# Design review: a nanobody against a Chloroflexota glutaredoxin family protein

The target was a glutaredoxin family protein from Chloroflexota.

Target sequence: MAQDHLVSGEASLTAMQVFVYSKPDCHLCDELKAELAVLQAEVDFTWVERNILEDPALYERFRYLIPVLEIPNGPLLYPPHDRGQLREALLAAQESGNTR

Starting nanobody, numbered sequentially along the chain: EVQLVESGGGLVQAGGSLRLFCAASGFTGPPDFVAWLRQAPGKRREWVAYIIIDGISNYADSVRDRFTISRDNAKNTVSLQMNSLKPEDTAIYFCAAIDGDDFHYYGDDDSYNHWGQGTQVTVSS

Folding the sequences together gives this model.
Amino acid sequence: MAQDHLVSGEASLTAMQVFVYSKPDCHLCDELKAELAVLQAEVDFTWVERNILEDPALYERFRYLIPVLEIPNGPLLYPPHDRGQLREALLAAQESGNTR
Amino acid sequence: EVQLVESGGGLVQAGGSLRLFCAASGFTGPPDFVAWLRQAPGKRREWVAYIIIDGISNYADSVRDRFTISRDNAKNTVSLQMNSLKPEDTAIYFCAAIDGDDFHYYGDDDSYNHWGQGTQVTVSS
């Protein structure tokens, strides 16, 4: 019995979940996470950190590019990360999710 | 032996364009990660753009929308198209590469295993 209330006239307001690909002892990764924490006051989202050292496929894909921000149904964002660019991407993805 | 050789530098008026080339030789295959960095007189070297072997690229904010990095893996070259040049773009431009399995960051000079000798770009008013 799944809770399927998508047709009940009340849209799901679950915060958008994004992914941060990182590793331990990564100052650029810490900087991105600090920026995301600030942006959570402005945009309704949560984020999950993925350590690329724990997954060989993630390591091969992102080892030159960490920290990477993945926005579901949106872009992969690569360094350098700017707060304005992050805000715009998060808002755009939130808008797309809300309208569909 | 591994070499990176820059070319295409020169003197150009503000608003003009130049295309820089970085020829890589002696590598087993195309380098995984190639960047352009620049050093203006009296300043620290700064990152300009990077491109990885599968074509993902990015730019410093000061050059975004004016510069385009691209690569030709068959010719083992990377180029930097520089449009709408400004006097503040005056610098020695270096091609640099990361080749190996270590973790690397585009902004950390110590991450680059290989450096070219640089090519001068001078933008006059």
């Amino acid at each position: 019995m799944a809770q399927d209330h998508l047709v009940s006239g009340e849209a799901s307001l679950t915060a958008m979940q994004v992914f941060v690909y990182s590793k331990p002892d990564c100052h650029l990764c810490d900087e991105l996470k600090a920026e995301l924490a600030v942006l959570q006051a402005e945009v309704d989202f949560t984020w999950v950190e993925r350590n690329i050292l724990e997954d060989p496929a993630l390591y091969e894909r992102f080892r030159y590019l960490i920290p990477v921000l993945e926005i579901p149904n949106g872009p992969l964002l690569y360094p350098p990360h700017d707060r304005g660019q992050l805000r715009e991407a998060l808002l755009a993805a939130q808008e797309s999710g809300n309208t569909r | 032996e591994v070499q990176l050789v820059e070319s295409g530098g020169g003197l150009v008026q503000a608003g003009g364009s130049l295309r820089l080339f970085c020829a890589a030789s002696g590598f087993t295959g195309p380098p995984d990660f190639v960047a352009w960095l620049r050093q203006a007189p009296g300043k620290r070297r700064e990152w300009v753009a990077y491109i990885i072997i599968d074509g993902i690229s990015n730019y410093a904010d000061s050059v975004r929308d004016r510069f385009t990095i691209s690569r030709d893996n068959a010719k083992n070259t990377v180029s930097l198209q520089m449009n709408s040049l400004k006097p503040e773009d005056t610098a020695i431009y270096f091609c640099a590469a990361i080749d190996g399995d270590d973790f690397h960051y585009y902004g950390d000079d110590d991450s680059y295993n290989h450096w070219g000798q640089g090519t001068q770009v001078t933008v006059s008013s």

All structures and changes in binding described here were computed, and none was measured.

## 1. Y50I

The first candidate replaced Y50 in the binder's CDR2, which lay against target L65 and hydrogen-bonded to the backbone of target P79. The result was a large predicted loss, and the starting design was kept. The nanobody could no longer be placed reliably on the target. Isoleucine is hydrophobic but has neither the ring nor the hydroxyl, so it probably could not reach across this site as tyrosine did.

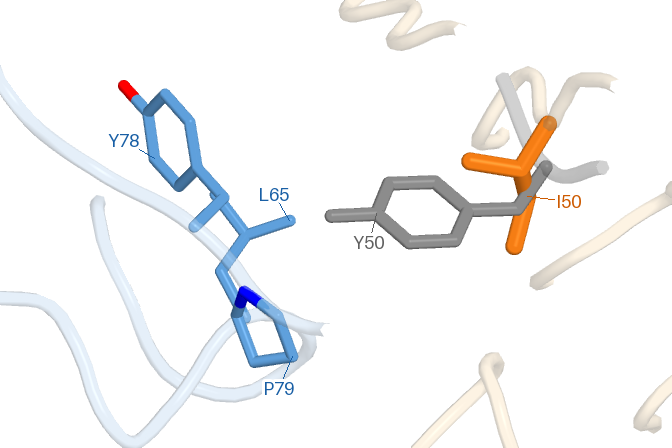
Y50I near target L65, Y78 and P79, with the old side chain in gray, the new one in orange and target residues in blue. In every panel, a dashed line is a polar contact in that particular model; the text counts only contacts that most of the models share.

## 2. G107D

G107 in CDR3, which had no consistent contact with the target, became aspartate. This candidate was superior by the score and became the best design so far. D107 had no consistent partner either, although binder F103 now reached target I66. The contacts did not clearly explain the gain; replacing a flexible glycine may have steadied the loop.

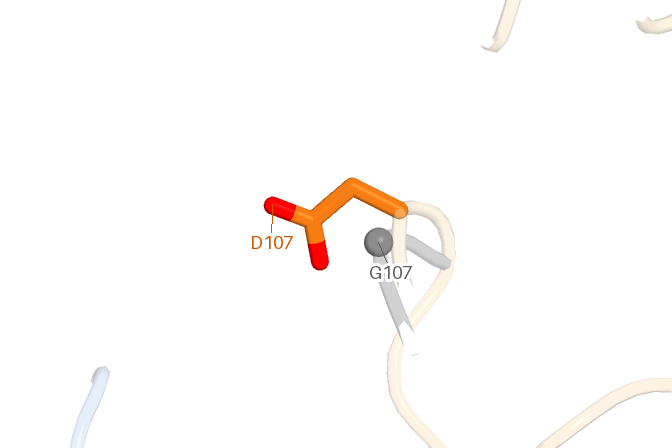
G107D, with no target residue near enough to be drawn.

## 3. F33L/Y106L

Two aromatic binder residues became leucine: F33 in CDR1, which rested on target Y64, and Y106 in CDR3, which met target L28, P79 and P80. The candidate was expected to be a much weaker binder and was dropped. No dependable model of the complex emerged. Lost aromatic surface was a plausible cause, but this pair alone could not show which replacement mattered.

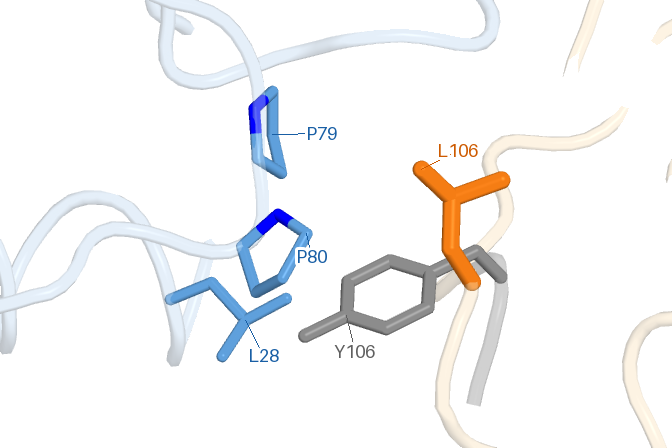
Y106L beside target L28, P79 and P80.

## 4. D107Q/N113D

These replacements removed a negative charge at one CDR3 position and added one at another. Neither old residue had a stable target contact. Together they were predicted to be harmful, so D107 and N113 stayed. Q107 only grazed target P80, D113 found no partner, and binder D101 lost its salt bridge to target R63. The loop may have shifted, but neither replacement, nor the broken bridge, could be singled out as the cause.

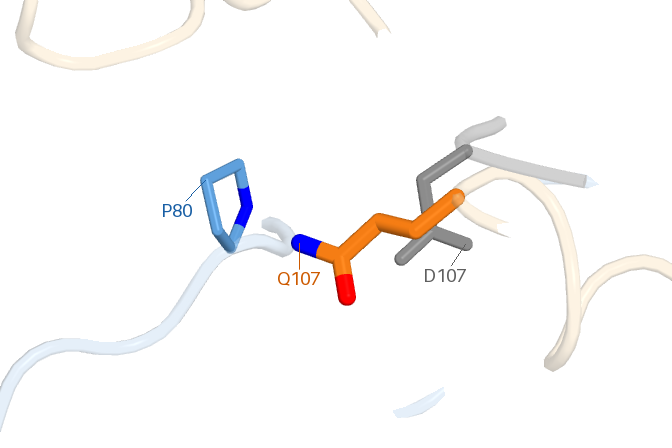
D107Q next to target P80.

## 5. Y105I

Isoleucine replaced Y105 in CDR3, whose ring lay over target C26 and L28 at the start of a helix. This candidate was inferior by the score and was set aside. I105 still met L28 but no longer reached C26, suggesting that a compact branched side chain covered too little of this patch.

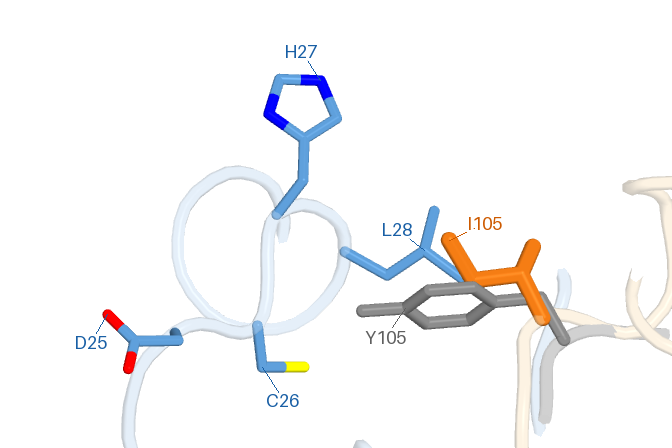
Y105I with target D25, C26, H27 and L28.

## 6. Y59W/D101S

The binder's Y59, in CDR2, only brushed target P80. D101, in CDR3, formed a salt bridge with target R63 and hydrogen-bonded through its backbone to the target's own Y59. Replacing both was predicted to be harmless but brought no gain, and the pair was not kept.

W59 remained marginal, and S101 retained the backbone bond without the salt bridge. Binder Y105 gained a hydrogen bond to the backbone of target D25, while binder D32 lost its bond to target Y64. The charge at position 101 appeared dispensable, though the other changes could have compensated.

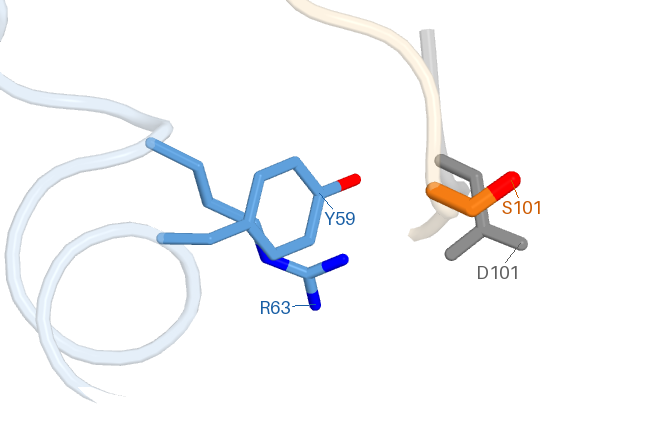
D101S alongside target Y59 and R63.

## 7. N58Y

N58 in CDR2 hydrogen-bonded to the backbone of target Y78 and P79 and sat against P80. Tyrosine here was predicted to be severely damaging, and N58 was retained. The modelling gave no trustworthy binding arrangement. A small amide suits an exposed stretch of backbone, and the bulky ring probably both removed those bonds and crowded the target loop.

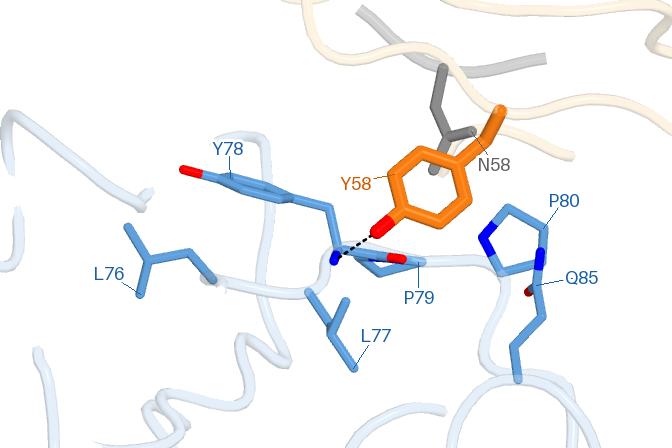
N58Y among target L76, L77, Y78, P79, P80 and Q85.

## 8. I52T/I98L

Two binder isoleucines were replaced: I52 in CDR2, which leaned on target L65, and I98 in CDR3, which hardly reached target Y64. The pair gave a predicted gain and joined G107D in the best design so far.

T52 preserved the L65 contact, and L98 settled more fully against Y64. Leucine's different branching may have fitted the ring better, but neither replacement was tested alone. The gain came despite losing the hydrogen bond from binder D32 to target Y64 and the salt bridge from binder D101 to target R63.

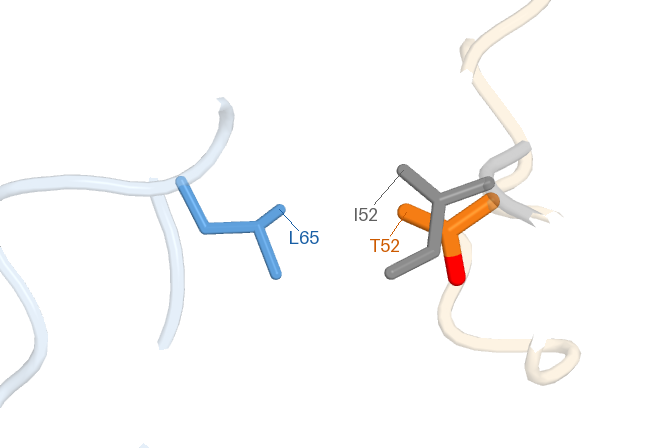
I52T beside target L65.

## 9. D102H

Histidine replaced D102, a CDR3 residue in glancing contact with target Y64. Predicted binding was essentially unchanged, and D102 stayed. H102 skimmed target Y59, R63 and Y64, while binder D101 added a hydrogen bond and packing with target Y59. Position 102 seemed too peripheral for its charge to matter much.

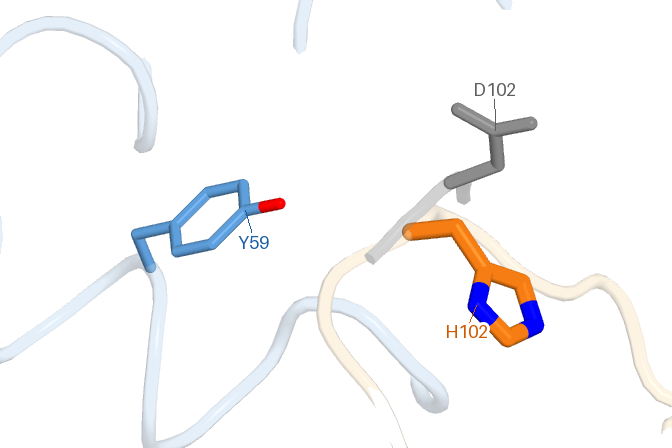
D102H near target Y59.

## 10. V34A

V34 in CDR1, which made no lasting target contact, was shortened to alanine. The replacement was predicted to be tolerated, with no advantage, and was not adopted. A34 likewise stayed out of the interface. The backbones of binder G100 and H104 gained hydrogen bonds to target R63, but these apparently added little.

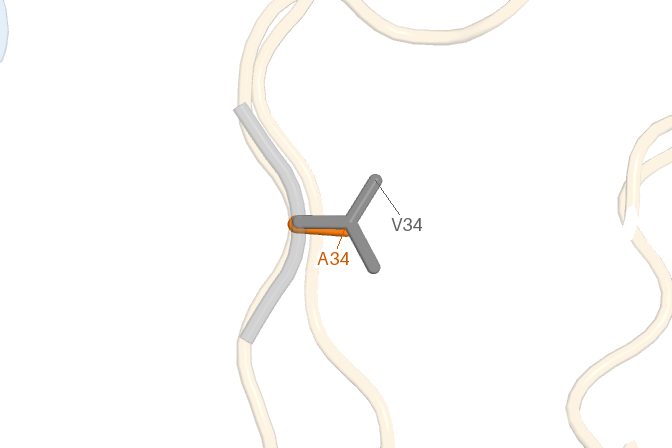
V34A, with no target residue within drawing range.

## 11. P30S

This candidate put serine in place of P30, another CDR1 residue without a regular target partner. It was about level by the score with the best design so far, which stood. S30 found no partner; elsewhere, the backbone of binder G100 bonded to target R63 and binder Y105 lost touch with target H27. Proline's rigidity did not seem necessary here.

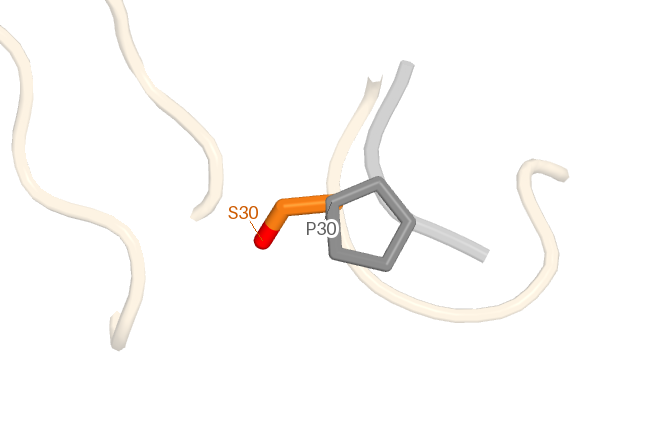
P30S, with no target residue close enough to show.

## 12. F33L

Binder F33, lying against target Y64, was now changed to leucine on its own. The replacement was predicted to be harmless, though not helpful, and was not carried forward. L33 held the Y64 contact, and binder T52 also reached that ring. The backbones of binder G100 and D102 bonded to target R63, while binder Y105 lost target C26.

An aliphatic side chain thus appeared sufficient at position 33. This pointed to Y106L as the likelier problem in candidate 3, although the background design had since changed.

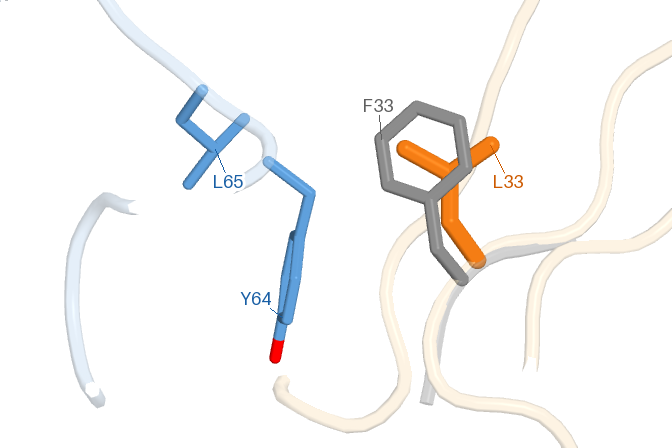
F33L with target Y64 and L65.

## 13. V34A/D102H

Two earlier replacements were combined, at binder V34, which lay outside the interface, and D102, which grazed target Y64. The candidate was expected to be neither a stronger nor a weaker binder and was not kept. A34 remained uninvolved, and H102 lightly touched target Y59, R63 and Y64. Binder D101 hydrogen-bonded to target Y59, and the backbones of binder H104 and target R63 paired. The combination revealed no sign of cooperation.

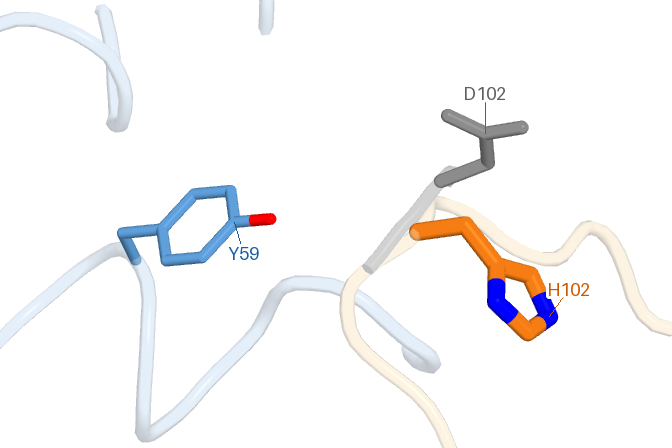
D102H, from the paired replacement, near target Y59.

## 14. Y50L

Leucine was tried in place of binder Y50, which still contacted target L65 and bonded to the P79 backbone. This candidate was far inferior by the score, so tyrosine remained. As with isoleucine, no reliable complex was obtained. Similar results from two differently branched side chains suggested that hydrophobicity alone was insufficient, though they did not separate the ring's role from the hydroxyl's.

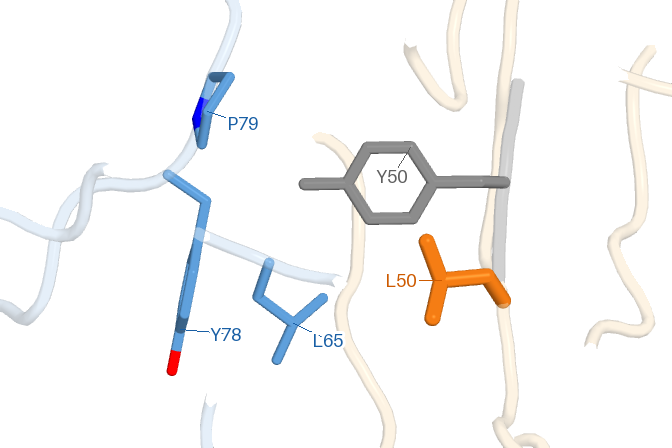
Y50L near target L65, Y78 and P79.

## 15. F33Y

This replacement added a hydroxyl to binder F33, the CDR1 ring resting on target Y64. It was predicted to be advantageous and entered the best design so far. Y33 stayed against Y64 without forming a hydrogen bond of its own to the target.

Elsewhere, binder N58 closed onto target P79, binder D107 hydrogen-bonded to target H27, and the backbones of binder H104 and target R63 paired. That last bond had also appeared in neutral candidates. A small resettling of the whole interface may explain the gain, which the direct contact did not.

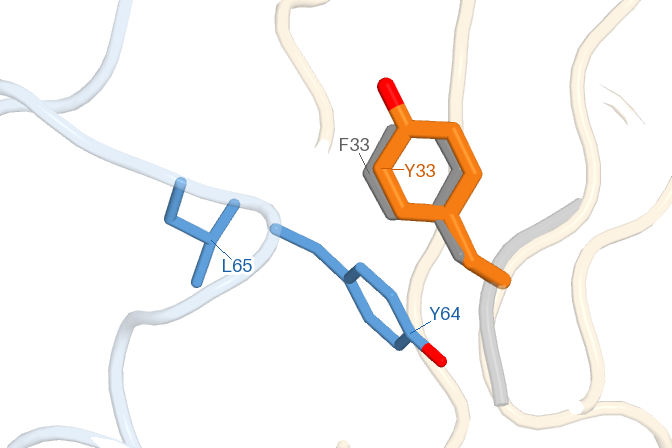
F33Y beside target Y64 and L65.

## 16. Y106L

Binder Y106, which spanned target L28, P79 and P80, became leucine with no accompanying replacement. A large predicted loss followed, and Y106 was kept. L106 left those partners and only brushed target Y64 and L65. Binder F103 gained target I66, but binder N58 and Y105 lost their packing on target P79 and C26, respectively, and binder H104 lost its backbone bond to target R63.

The tyrosine probably bridged the target's helix and proline loop across a gap too wide for leucine. This replacement alone could account for the result of candidate 3.

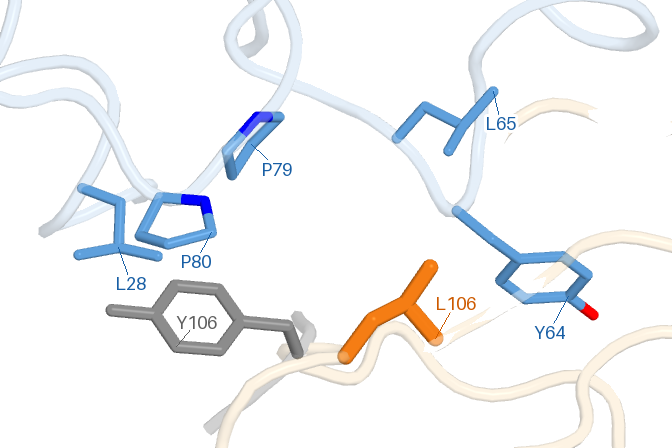
Y106L among target L28, Y64, L65, P79 and P80.

## The final design and what the predictions favored

The best design overall was candidate 15, carrying F33Y/I52T/I98L/G107D. It was expected to be a much stronger binder than the start, and its interface was modelled with confidence.

Final sequence: EVQLVESGGGLVQAGGSLRLFCAASGFTGPPDYVAWLRQAPGKRREWVAYITIDGISNYADSVRDRFTISRDNAKNTVSLQMNSLKPEDTAIYFCAALDGDDFHYYDDDDSYNHWGQGTQVTVSS

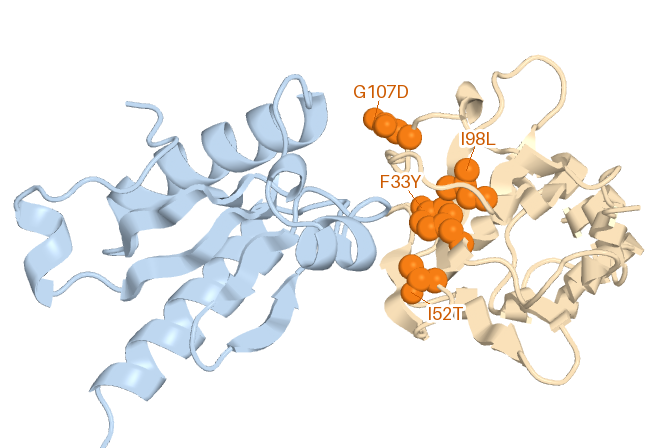
The final complex, with the target in pale blue, the binder in pale orange and side chains that differ from the start as orange spheres.

The predictions favored a close fit around the target's Y78, P79 and P80 loop. On the binder, this meant tyrosine at 50 to link target L65 with the loop's backbone, a small hydrogen-bonding amide at 58, and a large ring at 106 reaching across to target L28. Next to it, binder Y105 was preferred over isoleucine for covering target C26 to L28.

Around target Y64, the predictions favored hydrophobic packing from binder positions 33 and 98. Tyrosine did best at 33, where leucine was also tolerated, and leucine at 98 was favored in combination with threonine at 52. At binder position 107, aspartate was preferred to glycine and eventually bonded to target H27.

Binder positions 30, 34 and 102 accepted the replacements tried without benefit, and the salt bridge from binder D101 seemed optional. The changes to avoid, by these predictions, were aliphatic side chains in place of binder Y50, Y105 or Y106, and a bulky ring in place of N58.